# A nanobody against a phage glutaredoxin domain

This site asks a binder to cover greasy and charged groups together. A short strand presents hydrophobic side chains and a histidine, flanked by helices that carry an arginine on one side and an aspartate on the other. Burying the former without stranding the latter is the chemical problem.

The target is a glutaredoxin domain-containing protein from an unclassified Caudoviricetes phage, possibly just one domain of it: MKALIYSKQLCNYCVKAKALLEERGVSFELVDCTFSTELTKEMMNRSGQKTFPQIFLDGVHIGGCDDLVALDQSGGLIAG

The starting nanobody, our first baseline, is: QVQLAETGGGLVQPGGARTLSCAASESISDFKRMGWYRQAPGKPRELVAEINSNGYEYYGDSLKGRFTISRDNAANTVNLQMNNLAPEDTALYYCNALRRVRGYLKLYWGQGTQVTVSS

Here is the predicted structure of the unmutated complex.
């Protein structure tokens, strides 16, 4: 399972989401949108959302940090 | 337990059209999102289209303008209209759904339906 996370600096939910992925041993790619209007636009187009973070697992849009936590509670995060 | 059943696959001539349907065993009105993915032999699974509870649609980059996703809450289905099919569209097509259940999210996959575009 590989994650893609759209993130930015000084974002507490982004920190929480990354920490959860690390704790579960889920490999992830981080897209840092802090100083990029273009990457922020990419995130909004792909997710239909305007907030950070936005998380994808194997190309499936899960949502933000609260959605990742909710998925984890059902055992949906699998190492590797 | 949500079951997802894909139908509508089969053999199609190039340039043809086909509609895939994904039926859910429970009401889809509360699903966070449903989507269609495909996997051709020797390739990774890729996004075809997805639709969320707000009706937002997102399409894979290689499919612009040829495929349309829609949802029918009364029928508990998500449909994929595929037009102008080409051999490159030959793949096993999967439905998936992300559903909130009692404060949890759970991801469900269908078994897949084969679409084969032959010359």
């Amino acid at each position: 399972m590989k994650a893609l996370i759209y993130s930015k600096q000084l974002c507490n939910y982004c920190v929480k989401a990354k920490a959860l992925l690390e704790e579960r041993g889920v490999s992830f790619e981080l897209v840092d949108c802090t100083f990029s209007t273009e990457l922020t636009k990419e995130m909004m187009n792909r997710s239909g959302q305007k907030t950070f973070p936005q998380i994808f697992l194997d190309g499936v849009h899960i949502g933000g940090c609260d959605d990742l936590v909710a998925l984890d509670q059902s055992g949906g995060l699998i190492a590797g | 337990q949500v079951q997802l059943a894909e139908t509508g696959g089969g053999l199609v001539q190039p340039g043809g059209a086909r509609t895939l349907s994904c039926a859910a065993s429970e009401s889809i009105s509360d699903f966070k999102r449903m989507g269609w993915y495909r996997q051709a032999p020797g390739k990774p699974r890729e996004l075809v289209a997805e639709i969320n509870s707000n009706g937002y649609e997102y399409y894979g980059d290689s499919l612009k303008g040829r495929f349309t996703i829609s949802r029918d809450n009364a029928a508990n289905t998500v449909n994929l209209q595929m037009n102008n099919l080409a051999p490159e569209d030959t793949a096993l097509y999967y439905c998936n759904a992300l559903r909130r259940v009692r404060g949890y999210l759970k991801l469900y996959w269908g078994q897949g339906t084969q679409v084969t575009v032959s010359s």

Every structure and binding effect described here is computed, not measured. Numbering runs sequentially along each chain and follows no antibody scheme. All mutations are in the binder.

## The two flanking helices

The first variant combines Y58E and L107R. In CDR2, Y58 rests against target N45 and R46; in CDR3, L107 grazes target V60 and L71. Per the model, the pair probably lowers affinity sharply. No reliable binding mode emerges. Both mutations put charge where a largely nonpolar side chain was, and either could be responsible.

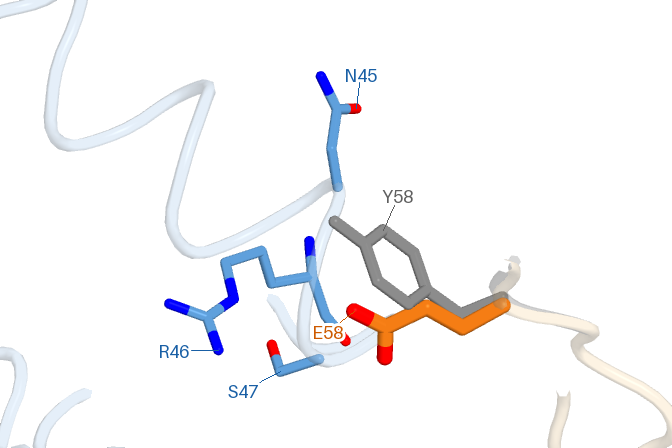
Y58E near target N45, R46 and S47, overlaid on the earlier pose, with the old side chain gray, the new one orange and target residues blue. These views use one predicted model apiece and draw its polar contacts as dashes; the text goes by what most predictions agree on, which may be fewer bonds.

Next come Y56F and Y104L. Y56 hydrogen-bonds to the backbone of target N45 and lies against S47 and G48, while Y104 covers target Q73 and S74. This variant's predicted affinity is higher than the baseline's, and both mutations are carried forward. F56 lies along target R46, S47 and G48, L104 keeps the tyrosine's partners, and binder E50 gains a salt bridge to R46. Neither hydroxyl seems necessary, though the credit cannot be divided.

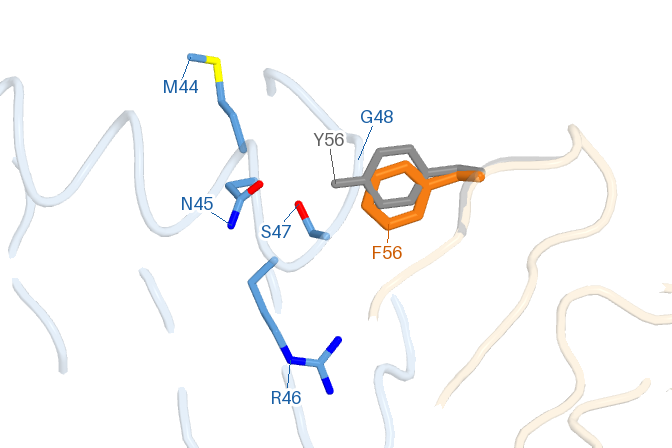
Y56F beside target residues M44 to G48.

Y58Q, at the tyrosine against target N45 and R46, is paired with L105V. L105 nestles among target D67, A70 and L71, its backbone hydrogen-bonding to A70 and S74. With these mutations, the binder is expected to bind much worse. The model cannot place it confidently. Losing the ring, shortening the leucine, or both may remove important packing.

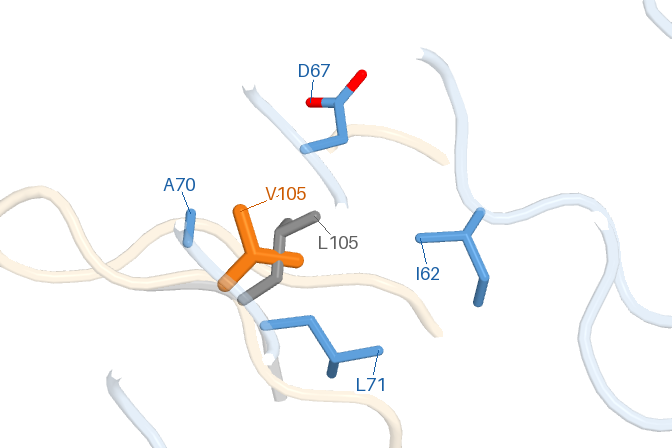
L105V among target I62, D67, A70 and L71.

## The central strand

R33N changes a CDR1 arginine that leans on target H61. Given this mutation, the binder is predicted to bind better, and it joins the baseline. N33 only brushes H61. Binder K32 trades its salt bridge with target D67 for a hydrogen bond to the I62 backbone, and binder Y37 loses one to the G59 backbone. A neutral side chain may be cheaper to bury here, but the contacts offer no clear explanation.

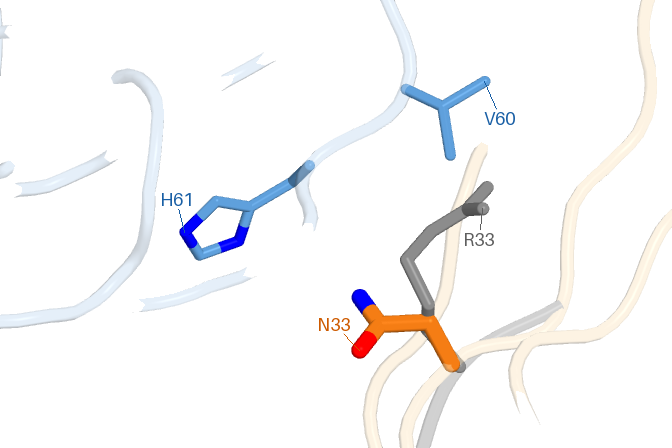
R33N beside target V60 and H61.

N96Y enlarges a residue at the base of CDR3 that just reaches target V60. By the model's account, it probably reduces affinity greatly. Yet Y96 packs against V60, and binder Y37 gains a hydrogen bond to the backbone of target D58. Added contact need not help; the asparagine may support the loop's shape.

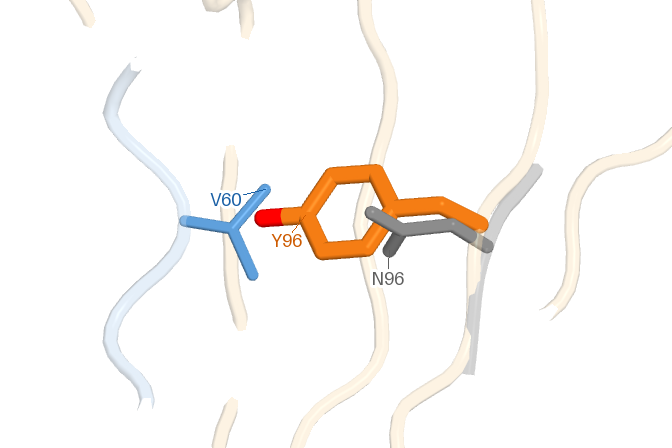
N96Y next to target V60.

## The flanks and the outlying loops

Y58D and L105Y replace the ring against target N45 and R46 and the leucine among target D67, A70 and L71. Predicted affinity falls far below the baseline's. No convincing pose is found. Aspartate cannot supply a ring's flat surface, and tyrosine may crowd the leucine's space, but their effects are inseparable here.

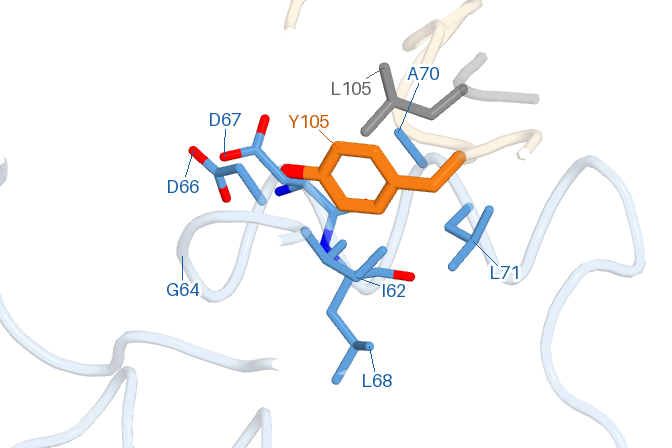
L105Y overlaid on the earlier pose, near target I62, D67, A70 and L71.

F31A in CDR1 and V101S in CDR3 alter residues with no persistent target contact. If both are made, the binder is expected to bind better, and the baseline adopts them. The new residues also stay clear of the target. However, K32 returns from the target's I62 backbone to its D67 salt bridge, N33 hydrogen-bonds to the target's H61 backbone, and L104 gains packing on target S74. The benefit is presumably indirect, through how the loops settle.

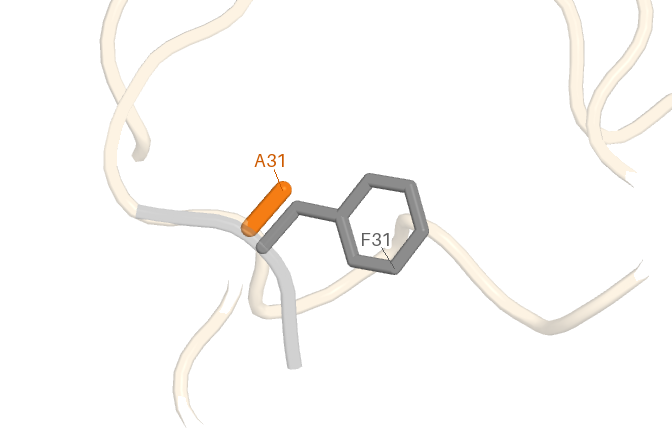
F31A, with no target residue close enough to draw.

L105K alone puts a charge in place of the leucine lying among target D67, A70 and L71. The model suggests this binder will bind much worse. The pose shifts: K105 hydrogen-bonds to the backbone of target I62, while K32 loses target D67 and N33 loses its bond to H61. Despite the nearby aspartate, this spot appears to suit hydrocarbon better than a cation.

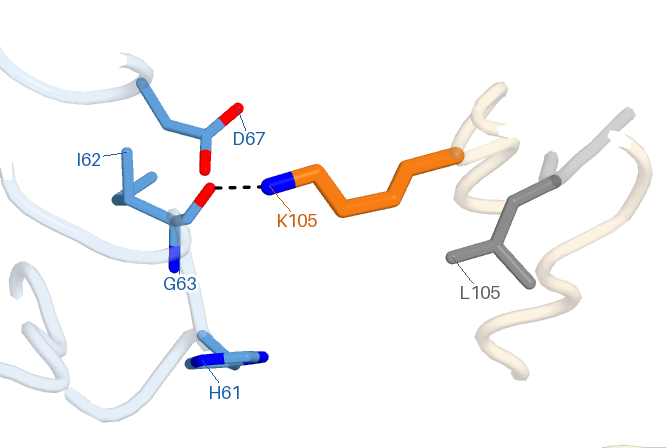
L105K near target H61, I62, G63 and D67, with the old binder overlaid on the new pose.

F56G and L107G remove side chains that cover target R46 to G48 and target V60, respectively. Per the model, affinity probably drops steeply. The complex has no well-defined arrangement. Glycine both removes packing surface and loosens the backbone, which could matter at either position.

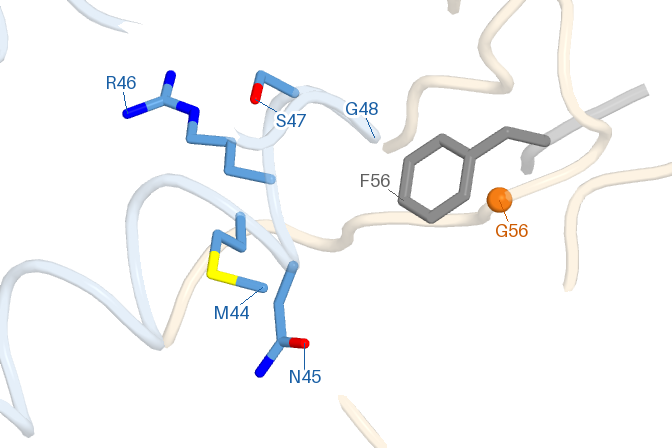
F56G beside target residues M44 to G48.

## The rim of the interface

N96V comes with G103L. N96 lightly touches target V60, and G103 skims target A70 and Q73. The variant's computed affinity is far lower than the baseline's. V96 makes no lasting contact, L103 still only skims, and binder L107 loses its packing on V60. Together with N96Y, this casts suspicion on replacing the asparagine, without isolating the cause.

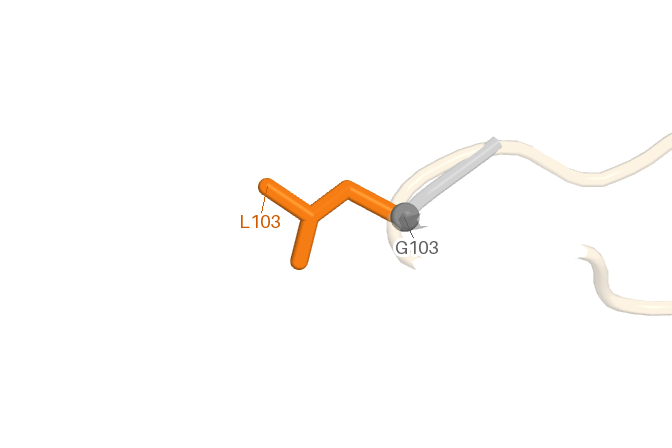
G103L, with no target residue near enough to show.

K106S shortens a CDR3 lysine that rests on target S74. With it, the binder is expected to bind about equally well, so the baseline keeps lysine. S106 makes only glancing contact with target L71 and S74, suggesting that the long side chain contributes little.

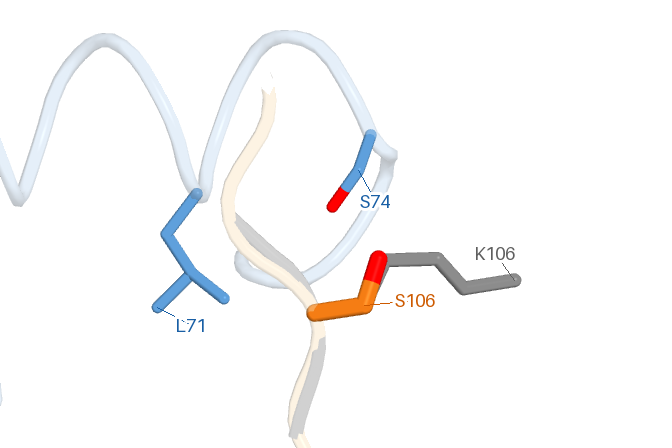
K106S near target L71 and S74.

N33Q lengthens the amide bonded to the target's H61 backbone, while G103F adds a ring where glycine skims target A70 and Q73. The predicted binding is essentially no different, and neither is retained. Q33 preserves the bond and F103 remains peripheral. Binder E50 gains a hydrogen bond to the H61 backbone and R100 meets target A70, without evident benefit.

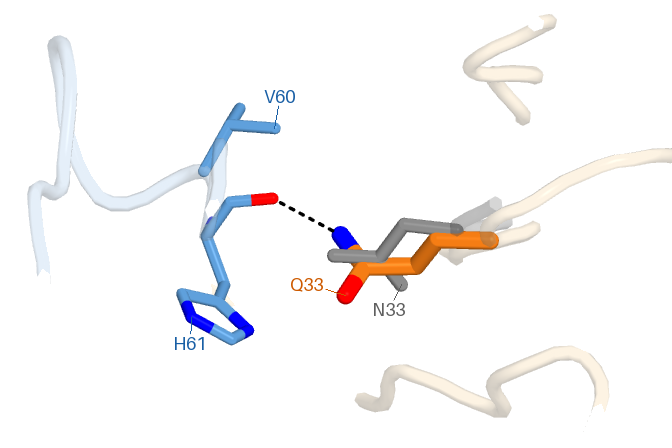
N33Q beside target V60 and H61.

## Around target R46 and I62

E50D shortens the partner in the salt bridge with target R46, and L98D replaces a leucine lying on target I62. According to the model, the pair probably weakens binding severely. No trustworthy pose results. The shorter acid may fall short of R46, and a carboxylate against isoleucine would be costly to strip of water; either could suffice.

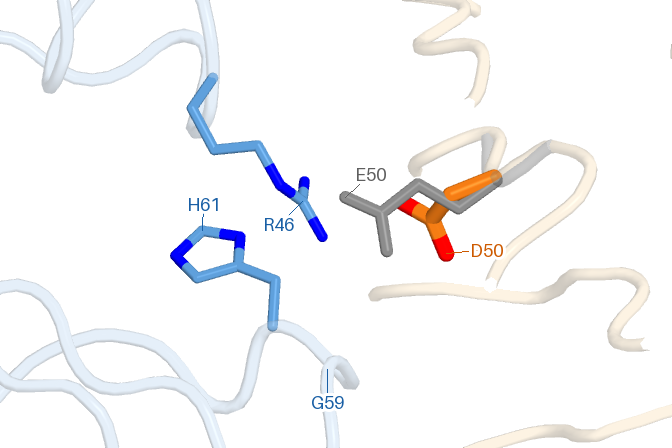
E50D overlaid on the earlier pose, near target R46, G59 and H61.

Y58F removes the hydroxyl from the ring against target N45 and R46, while L98Y enlarges the residue on target I62. Modelled affinity is much lower than the baseline's. The binder's placement becomes uncertain. Tyrosine may be too bulky at 98, though a role for the hydroxyl at 58 cannot be excluded.

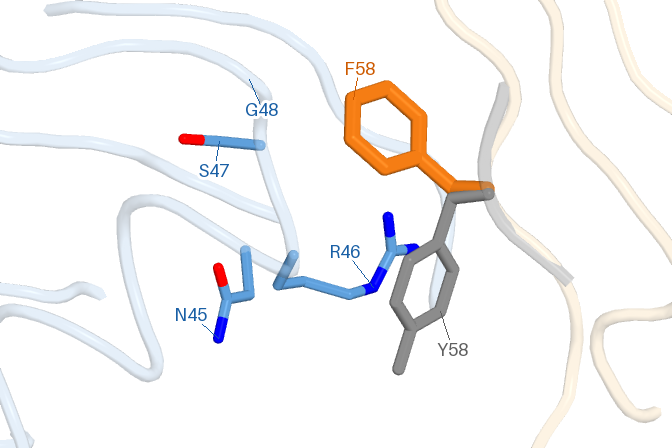
Y58F overlaid on the earlier pose, beside target residues N45 to G48.

## The D67 helix and neighbouring H61

L105R again replaces the leucine among target D67, A70 and L71. If it is made, the binder is predicted to bind far worse. The pose moves, with R105 contacting target I62 and hydrogen-bonding to the H61 backbone. As with lysine, K32 loses D67 and N33 loses its H61 bond, reinforcing the inference that a long cation does not fit.

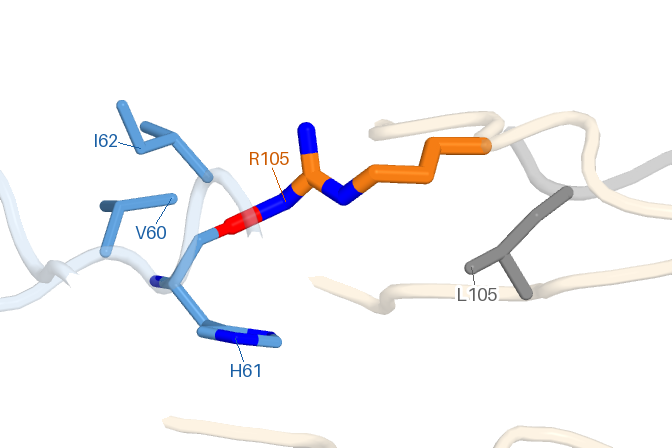
L105R near target V60, H61 and I62, with the old binder overlaid on the new pose.

L105S puts a small polar residue in that same place, where the backbone bonds to target A70 and S74. The model expects worse binding, though the loss is smaller than with either cation. S105 keeps those bonds and touches A70 and L71, but no longer reaches D67, and L104 loses packing on S74. Serine seems to preserve the pose while underfilling the space.

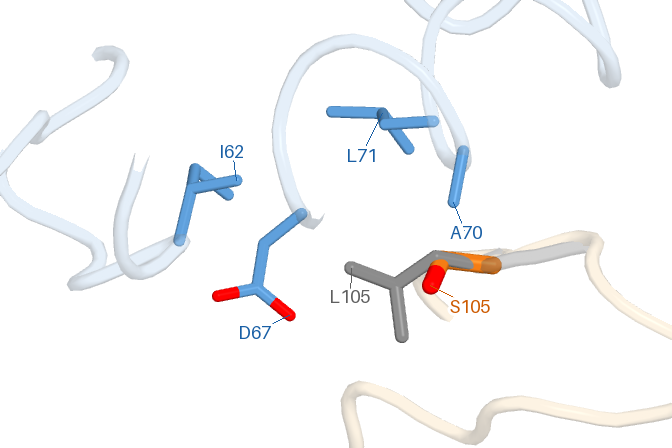
L105S among target I62, D67, A70 and L71.

N52K extends a CDR2 residue that brushes target S47 and Q49. Per the model, it probably leaves affinity about unchanged, and it is not adopted. K52 lies against target H61 and hydrogen-bonds to it, but the salt bridge from E50 to target R46 disappears. Gain and loss may cancel.

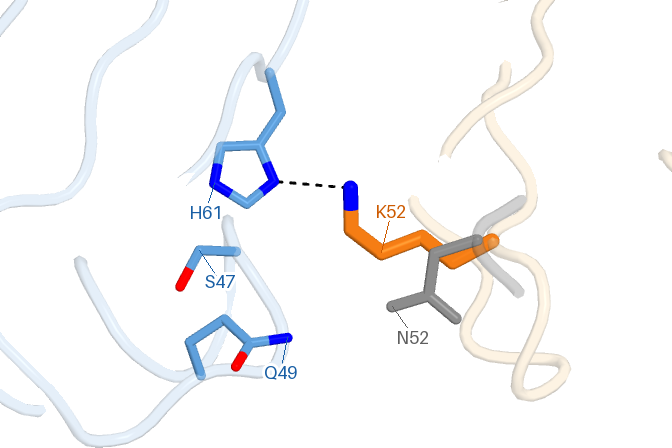
N52K near target S47, Q49 and H61.

## What the site asks of a binder

The best design carries F31A, R33N, Y56F, V101S and Y104L. It has a confidently modelled interface and is predicted to bind far better than the start: QVQLAETGGGLVQPGGARTLSCAASESISDAKNMGWYRQAPGKPRELVAEINSNGFEYYGDSLKGRFTISRDNAANTVNLQMNNLAPEDTALYYCNALRRSRGLLKLYWGQGTQVTVSS

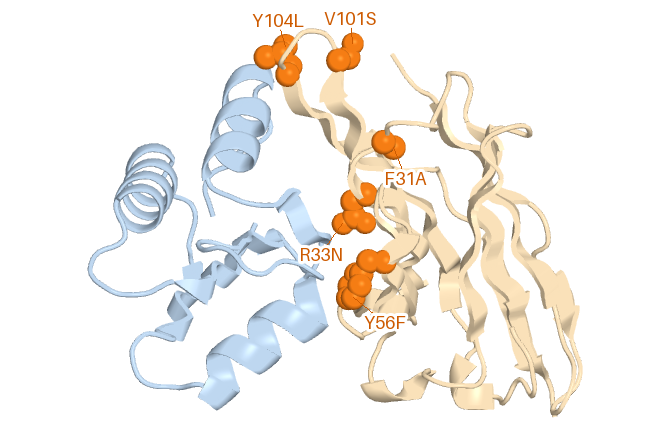
The final complex, target pale blue and binder pale orange, with side chains that differ from the start as orange spheres.

The predictions favor nonpolar cover over the target's strand, with binder L98 on I62 and Y37, L107 and W109 on V60. Leucine is the best residue tested at 105, filling the space beside target A70 and L71 while its backbone bonds to the helix, with L104 alongside. On the opposite flank, the favored design lays F56 and Y58 over target N45 to G48, although the evidence for these rings, as for L98 and L107, comes from paired mutations.

Polar groups complete the fit: K32 and R100 pair with target D67, E50 pairs with target R46, and a neutral amide at 33 meets the H61 backbone. Positions 52, 103 and 106 appear tolerant, and the smaller residues at 31 and 101 help as a pair. The predictions argue against a cation or serine at 105, against replacing N96, and against trading the packing side chains for charges or glycine.